Q: What is the target?

A: A RelE/ParE family toxin of a type II toxin-antitoxin system, from the Bacteroidota/Chlorobiota group. The binder is a nanobody. All structures and binding effects here are computed, and only experiments could confirm them.

Q: Here is the target: MDESKSLVVEYTSKSLNNALEISSYLRNRFSQKEVDTFYQALSEFEKIINHYPKLYKESKRLKIRRAVLSKVLSVYYRITKNKIVIIAILDNRWDESNKIQK

And the starting nanobody: DVQLVESGGGLVQPGGSLRLSCAASGRTVSDYTMGWFRQAPGKAREFVVAIGPDGRRYDAVSLEGRFTISRDNAKNTVYLQINSLRPEDTAVYYCASIRLNIRVTGGLPEFMQYWGQGTLVTVSS

This is the structural model for those sequences.
């Protein structure tokens, strides 16, 4: 019953900046195809989590849930009163590149 | 690839109305947050209205509800209805999209994924 209802999905400024940085990295290092795949993965996650907001385990301390979308892509979110709030997005390809930087 | 083509701009008198169109190709508009932005001469590009894939609509409060976005999925097109036109509405109007269900507020054009070329609206007495 409640699975058929959708919650509003929102992105924090941090998570939107994560998406922008990742998409810019993917376009420069790979191609537009990888950028499109990245945004499609987030879009599919939005659809799934609207129906199953508690699908991923919640940390006790911070009430944050980690969705592992692929071998390289994770999304961190929390559930508030009427919203699903995406607070951070991690892509291992981009993160590995930034760790090489001094 | 998503391509967005705006049309319907032109010269109108104050108090008039105008409907802009944004025809999309390559992808279905109902999968995207679609938005209208505008850029007046010498000013930054600013948010006007948006509609998410869930159908929720958002508008800039300063525009007093004179701007309405709508979507026609059969034609893969979004529209901007502009009423009670004022000289300060003179600008190039841009259609933009992103494949996320985001609330576009506060003039965040850097987060949009695709942009049209723009259509000029001139309001002159």
């Amino acid at each position: 019953m409640d699975e058929s209802k959708s919650l509003v999905v929102e992105y924090t400024s941090k998570s939107l900046n994560n998406a922008l940085e990742i998409s810019s990295y993917l376009r420069n290092r790979f191609s537009q195809k990888e950028v499109d795949t990245f945004y499609q993965a987030l879009s599919e996650f939005e659809k799934i989590i609207n129906h199953y907001p508690k699908l991923y385990k919640e940390s006790k301390r911070l009430k944050i849930r980690r969705a592992v979308l692929s071998k390289v892509l994770s999304v961190y979110y929390r559930i508030t009163k009427n919203k699903i709030v995406i607070i951070a997005i991690l892509d291992n390809r981009w993160d590995e590149s930034n760790k090489i930087q001094k | 690839d998503v391509q967005l083509v705006e049309s319907g701009g032109g010269l109108v008198q104050p108090g008039g109305s105008l409907r802009l169109s944004c025809a999309a190709s390559g992808r279905t508009v109902s999968d995207y947050t679609m938005g209208w932005f505008r850029q007046a001469p010498g000013k930054a590009r600013e948010f006007v209205v948006a509609i998410g894939p869930d159908g929720r609509r958002y508008d800039a409060v300063s525009l007093e509800g004179r701007f309405t976005i709508s979507r026609d999925n059969a034609k893969n097109t979004v529209y901007l209805q502009i009423n009670s036109l004022r000289p300060e509405d003179t600008a190039v109007y841009y259609c933009a999209s992103i494949r996320l269900n985001i609330r576009v507020t506060g003039g965040l054009p850097e987060f949009m994924q695709y942009w049209g070329q723009g259509t000029l609206v001139t309001v002159s007495s």

Where do they meet?

A: On a helical face of the target that includes L16, L20, Y39 and L42, beside a strand running from V8 to Y11. The nanobody's CDR3 makes most of the contact, while its CDR2 reaches target V8. Numbering is sequential along each chain, with no antibody scheme. Each mutant is compared with the parent, the best nanobody so far.

Q: Is the I102W mutant predicted to bind better or worse than the parent?

A: Far worse. In CDR3, I102 rests against target Y11, but with tryptophan the complex cannot be modelled reliably. The large ring may not fit there. The starting design remains the parent.

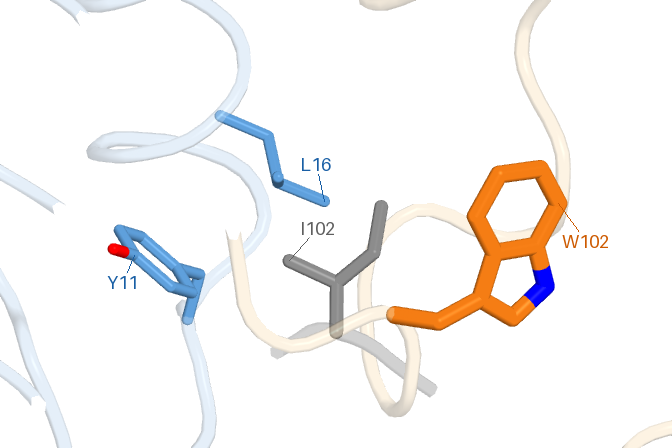
I102W near target Y11 and L16, with the old side chain gray, the new one orange and target residues blue. Here and below, any dashes link polar atoms that lie close in one sampled model; the discussion ignores those that don't recur across predictions.

Q: Does N101Q make binding tighter or looser?

A: Much looser, by prediction, so it is dropped. N101 in CDR3 hydrogen-bonds to target E46 through its backbone, and the mutant has no dependable pose. Glutamine keeps the amide but adds a carbon, which suggests that length matters here.

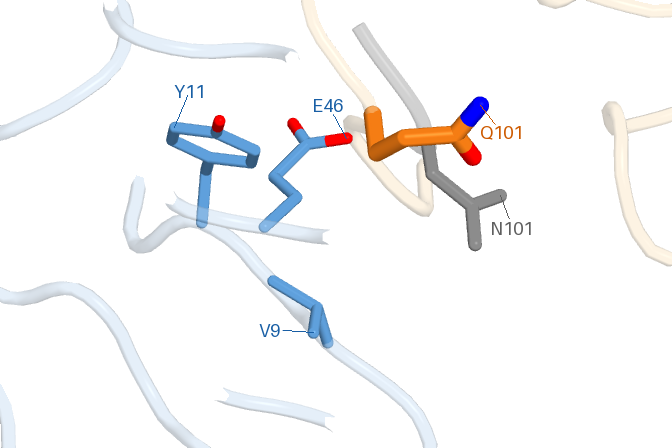
N101Q laid onto the parent's pose, with target V9, Y11 and E46.

Q: Say whether G52R/F111L raises predicted binding.

A: It does, and this mutant becomes the parent. In CDR2, G52 has no lasting contact, whereas arginine hydrogen-bonds to the backbone of target V9. In CDR3, leucine keeps phenylalanine's contacts with target L16 and L20 and trades N17 for A19, plausibly a snugger nonpolar fit. Binder L108 also meets target L16, and the backbone of binder Q113 bonds to target Q32. Neither edit can be credited alone.

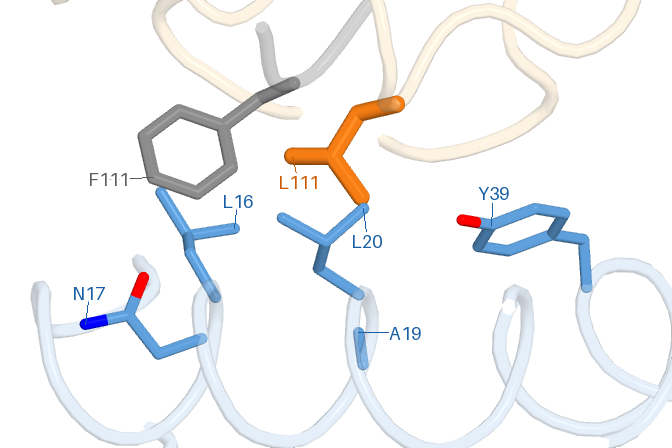
F111L with target L16, N17, A19, L20 and Y39.

Q: Is R52K predicted to be the better binder?

A: No, it is comparable, and R52 stays. Lysine keeps the charge but loses the hydrogen bond to target V9, and binder Q113 lets go of target Q32. Those bonds seem to add little in this parent.

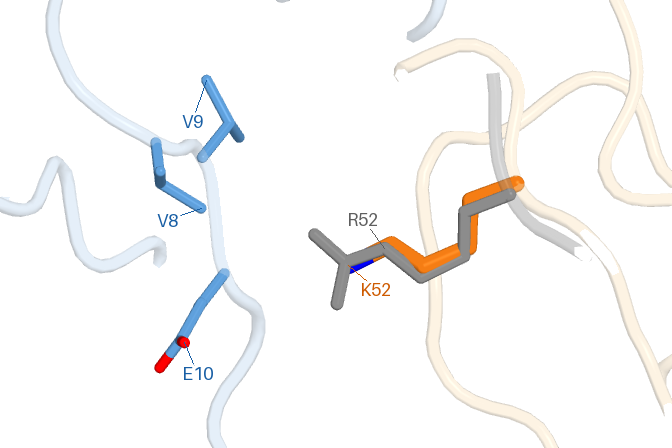
R52K with target V8, V9 and E10.

Q: True or false: D31E/I102F binds less tightly than the parent.

A: True, as modelled, so neither edit is kept. Position 31 in CDR1 stays clear of the target either way. F102 keeps isoleucine's contact with target Y11 and adds L16, while binder Q113 loses its bond to target Q32. Together with I102W, this hints that aromatic rings suit position 102 poorly, though D31E could contribute.

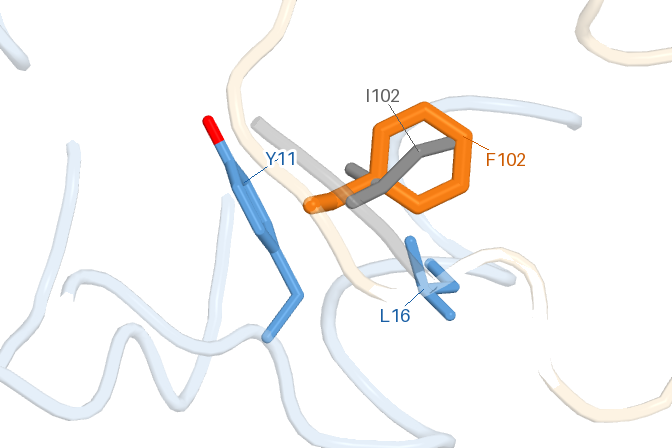
I102F with target Y11 and L16.

Q: Should I98R be carried forward?

A: No; it is predicted to undermine binding badly. I98 in CDR3 lies against target Y39, and no trustworthy pose emerges with arginine. A long, charged side chain is probably a poor substitute for a compact hydrophobic one beside that ring.

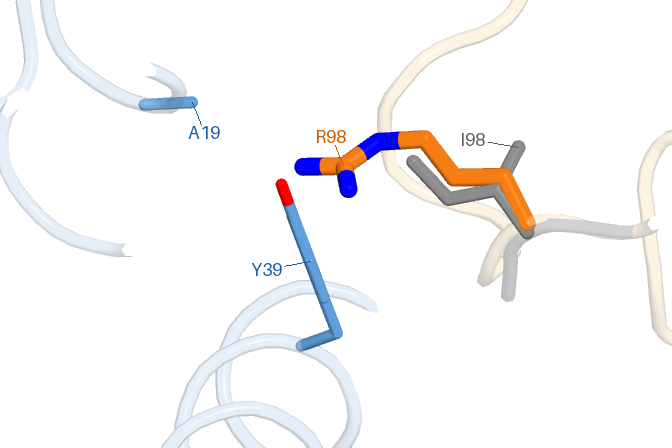
I98R laid onto the parent's pose, with target A19 and Y39.

Q: Does R52I/L100V/L108W bind better or worse?

A: Worse; computed binding drops and the parent stands. I52 cannot make arginine's hydrogen bond to target V9. In CDR3, V100 retains leucine's contacts with target Y39, L42 and S43 and adds E46, while W108 keeps target L16 and adds N17. Since R52K loses the same bond harmlessly, the shorter valine or bulkier tryptophan may be responsible, but the edits cannot be separated.

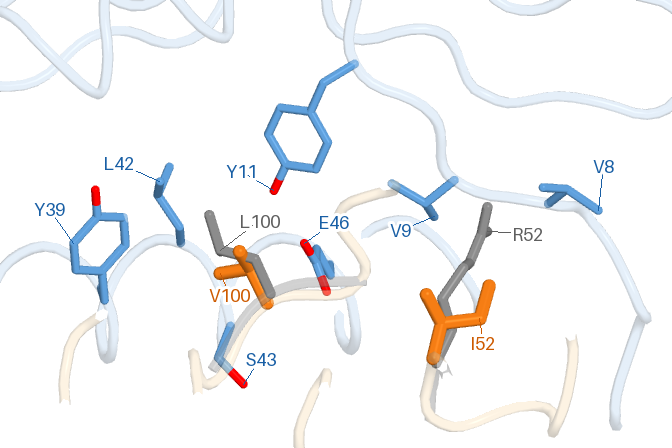
L100V and R52I with target V8, V9, Y11, Y39, L42, S43 and E46.

Q: Does Y58N bind more tightly or more loosely?

A: Much more tightly in the prediction, making it the new parent. Neither tyrosine nor asparagine at this CDR2 position steadily touches the target. Elsewhere, binder R56 gains a salt bridge with target E10 and binder N101 a hydrogen bond to the backbone of target V9, though binder Q113 releases target Q32. Removing the ring may let the loops settle against the target's strand.

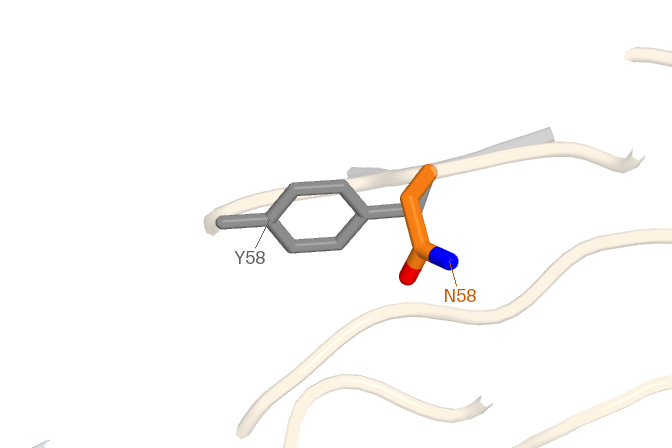
Y58N, with no target residue close enough to be drawn.

Q: Say whether R103A raises binding.

A: It doesn't; it lowers predicted binding, so R103 stays. Both arginine and alanine at this CDR3 position only graze target L16, and binder L100 even gains a contact with target Y11. The contacts do not explain the loss.

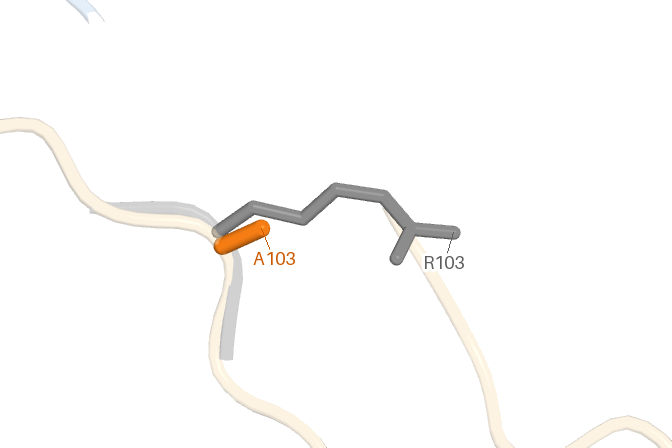
R103A, with no target residue close enough to be drawn.

Q: Is R56V/L111F/Q113V predicted to be the better binder?

A: No, far worse, and it is set aside. In the parent, R56 engages target V8, the V9 backbone and E10. L111 sits on target L16, A19 and L20, with its backbone bonded to Y39. Q113 in CDR3 hydrogen-bonds to target D36 and leans on Y39. The mutant has no reliable pose. Valine cannot form either side chain's polar bonds, but no single edit can be blamed.

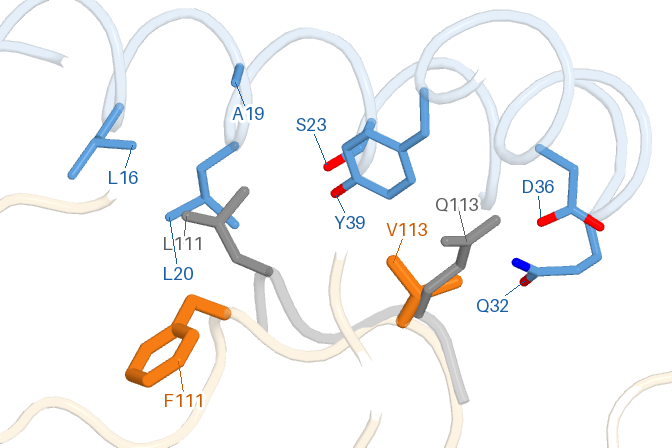
L111F and Q113V laid onto the parent's pose, with target L16, A19, L20, D36 and Y39.

Q: True or false: R99Y binds less tightly than the parent.

A: True, much less tightly by computation, so it is not kept. R99 in CDR3 hydrogen-bonds to target Q40 and touches S43, though it lies near the like-charged K47. Tyrosine removes that repulsion and touches both Q40 and S43, but forms no hydrogen bond. Binder L100 gains target S43, while binder N101 loses its bond to target V9. The rigid ring may be displacing the loop.

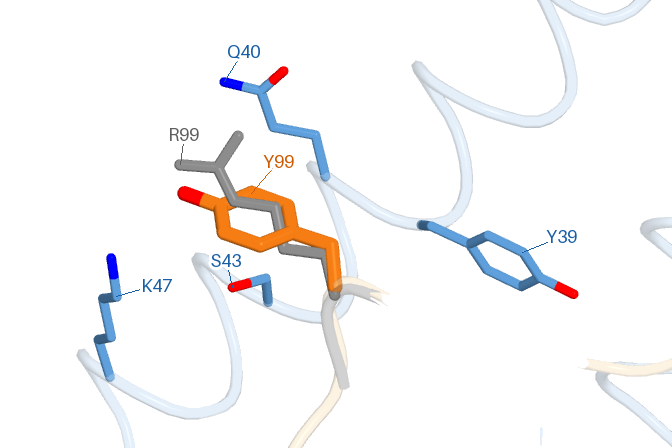
R99Y with target Y39, Q40, S43 and K47.

Q: Should R99Y/L111K/M112D go forward?

A: No; predicted binding falls sharply, and the nanobody docks differently. Y99 only brushes target S43. K111 leaves leucine's patch on target L16, A19 and L20 and barely reaches D36. Also in CDR3, M112 grazes target R27, whereas D112 meets target Y39 and hydrogen-bonds to S43. Lysine is an unlikely fit for a hydrophobic patch, but R99Y is already damaging alone.

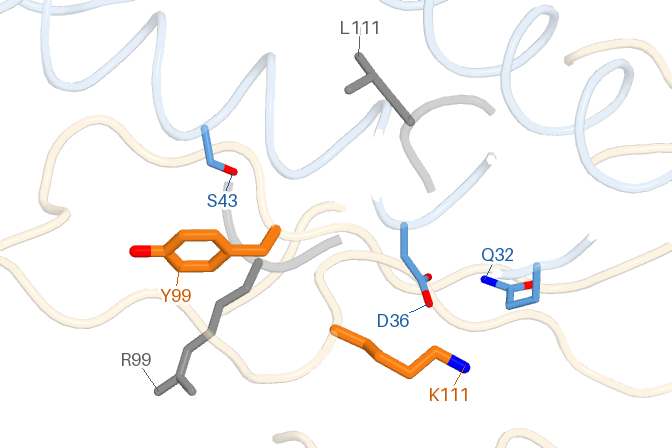
L111K and R99Y, with the parent laid onto the new pose, beside target Q32, D36 and S43.

Q: Is R56V/R99N/P109E expected to bind better or worse?

A: Better, and it becomes the parent. V56 gives up arginine's contacts with the target's strand, and position 109 in CDR3 has no steady contact before or after. N99 trades the bond to target Q40 for a backbone hydrogen bond to S43 and puts no positive charge near K47. Binder L100 gains target S43, while binder L111 loses target L16 and binder Y114 its bond to target D36. A small, neutral residue at 99 may help, but the credit belongs to the set. R56 is evidently dispensable in this combination.

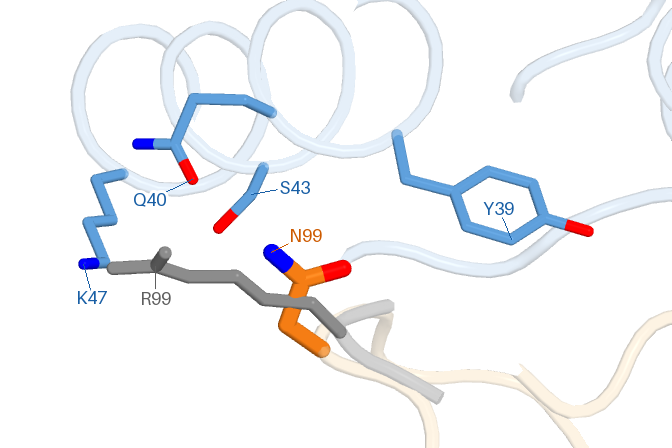
R99N with target Y39, Q40, S43 and K47.

Q: Does N99M/Q113M bind more tightly or more loosely?

A: More loosely, as computed, so the parent is unchanged. M99 keeps the backbone bond to target S43 and adds packing against Y39, Q40 and S43. M113 still touches target D36 and Y39 but cannot make glutamine's hydrogen bond to D36. The added packing may not repay that loss, though either edit could be responsible.

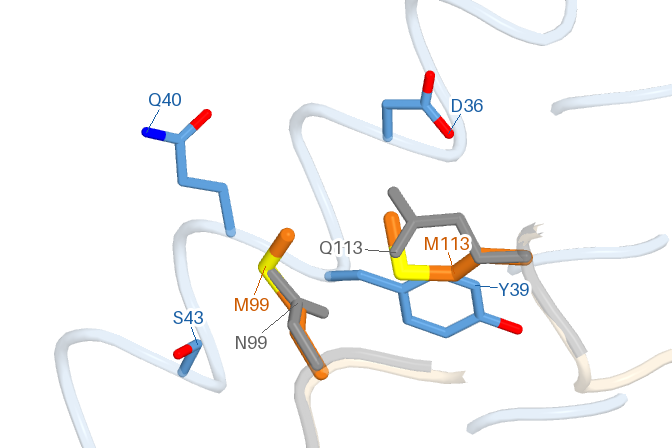
N99M and Q113M with target D36, Y39, Q40 and S43.

Q: Say whether N99R/L111F raises predicted binding.

A: It doesn't; it lowers it greatly, and both reversions are dropped. R99 touches target Q40 and S43 without asparagine's backbone bond. F111 touches target L16 and L20 but loses leucine's hold on A19 and Y39. Binder L100 loses target S43. Binder D31 gains a salt bridge with target K47 and binder Y114 a hydrogen bond to target D36, but these apparently cannot compensate.

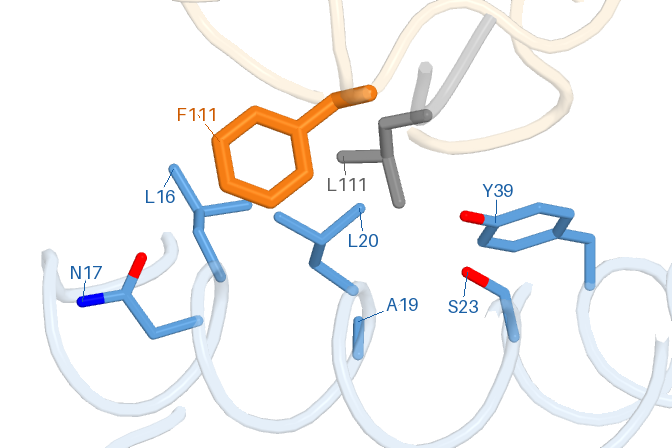
L111F with target L16, A19, L20 and Y39.

Q: Is P53S/L100G/N101K predicted to be the better binder?

A: No, far worse, so none of these edits is kept. P53 in CDR2 has no stable contact, but L100 nestles against target Y39, L42, S43 and E46, and N101 bonds to target V9 and E46. The mutant yields no convincing pose. Glycine removes a central hydrophobic side chain and lysine, like glutamine, lengthens position 101; either could suffice.

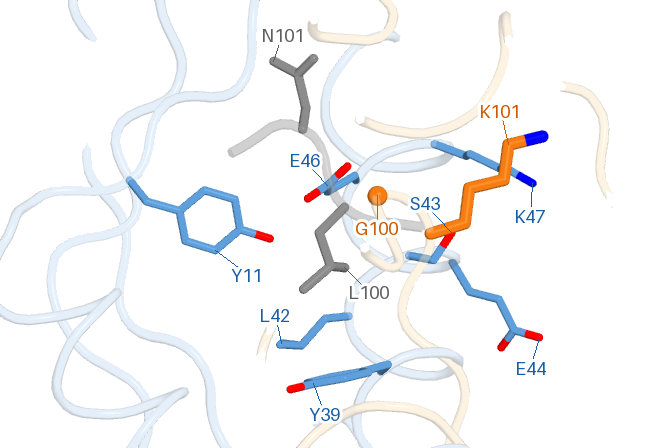
N101K and L100G laid onto the parent's pose, with target Y11, Y39, L42, S43 and E46.

Q: True or false: Q113K binds less tightly than the parent.

A: True; it is predicted to bind far less tightly and is dropped. Q113 hydrogen-bonds to target D36 and lies on Y39. Lysine might seem a natural partner for aspartate, yet no pose can be assigned with confidence. The amide's shape and neutrality may matter more than charge pairing.

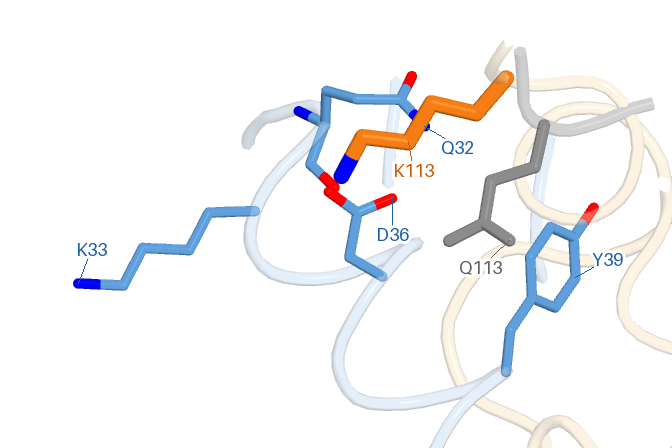
Q113K laid onto the parent's pose, with target Q32, K33, D36 and Y39.

Q: Which design is best overall?

A: The one carrying G52R/R56V/Y58N/R99N/P109E/F111L. It is predicted to bind far better than the start, with a confidently modelled interface. Its sequence is: DVQLVESGGGLVQPGGSLRLSCAASGRTVSDYTMGWFRQAPGKAREFVVAIRPDGVRNDAVSLEGRFTISRDNAKNTVYLQINSLRPEDTAVYYCASINLNIRVTGGLEELMQYWGQGTLVTVSS

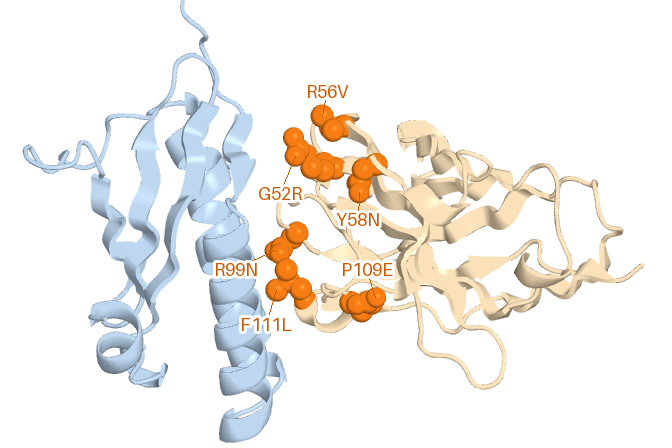
The whole final complex, target pale blue and binder pale orange, with side chains that differ from the start as orange spheres.

Q: What does this target want from a binder?

A: The predictions favor aliphatic side chains in CDR3: I98 on target Y39, L100 against target Y39 and L42, I102 on target Y11 and L16, and L111 on target A19, L20 and Y39. Neutral amides supply the polar fit, with binder N101 bonding to target V9 and E46, binder Q113 to target D36, and binder N99, through its backbone, to target S43.

In CDR2, the predictions prefer asparagine to tyrosine at 58, apparently through an indirect effect. Binder R52 ends up salt-bridged to target E10, although lysine does about as well in an earlier parent. Binder R103 seems worth keeping despite its faint contact.

Edits that fare poorly alone are tryptophan at 102, glutamine at 101, tyrosine at 99, arginine at 98, lysine at 113 and alanine at 103. The case against shrinking L100 or restoring F111 rests on combined edits. Overall, the predictions favor side chains of matching size and polarity over ones that merely add contacts.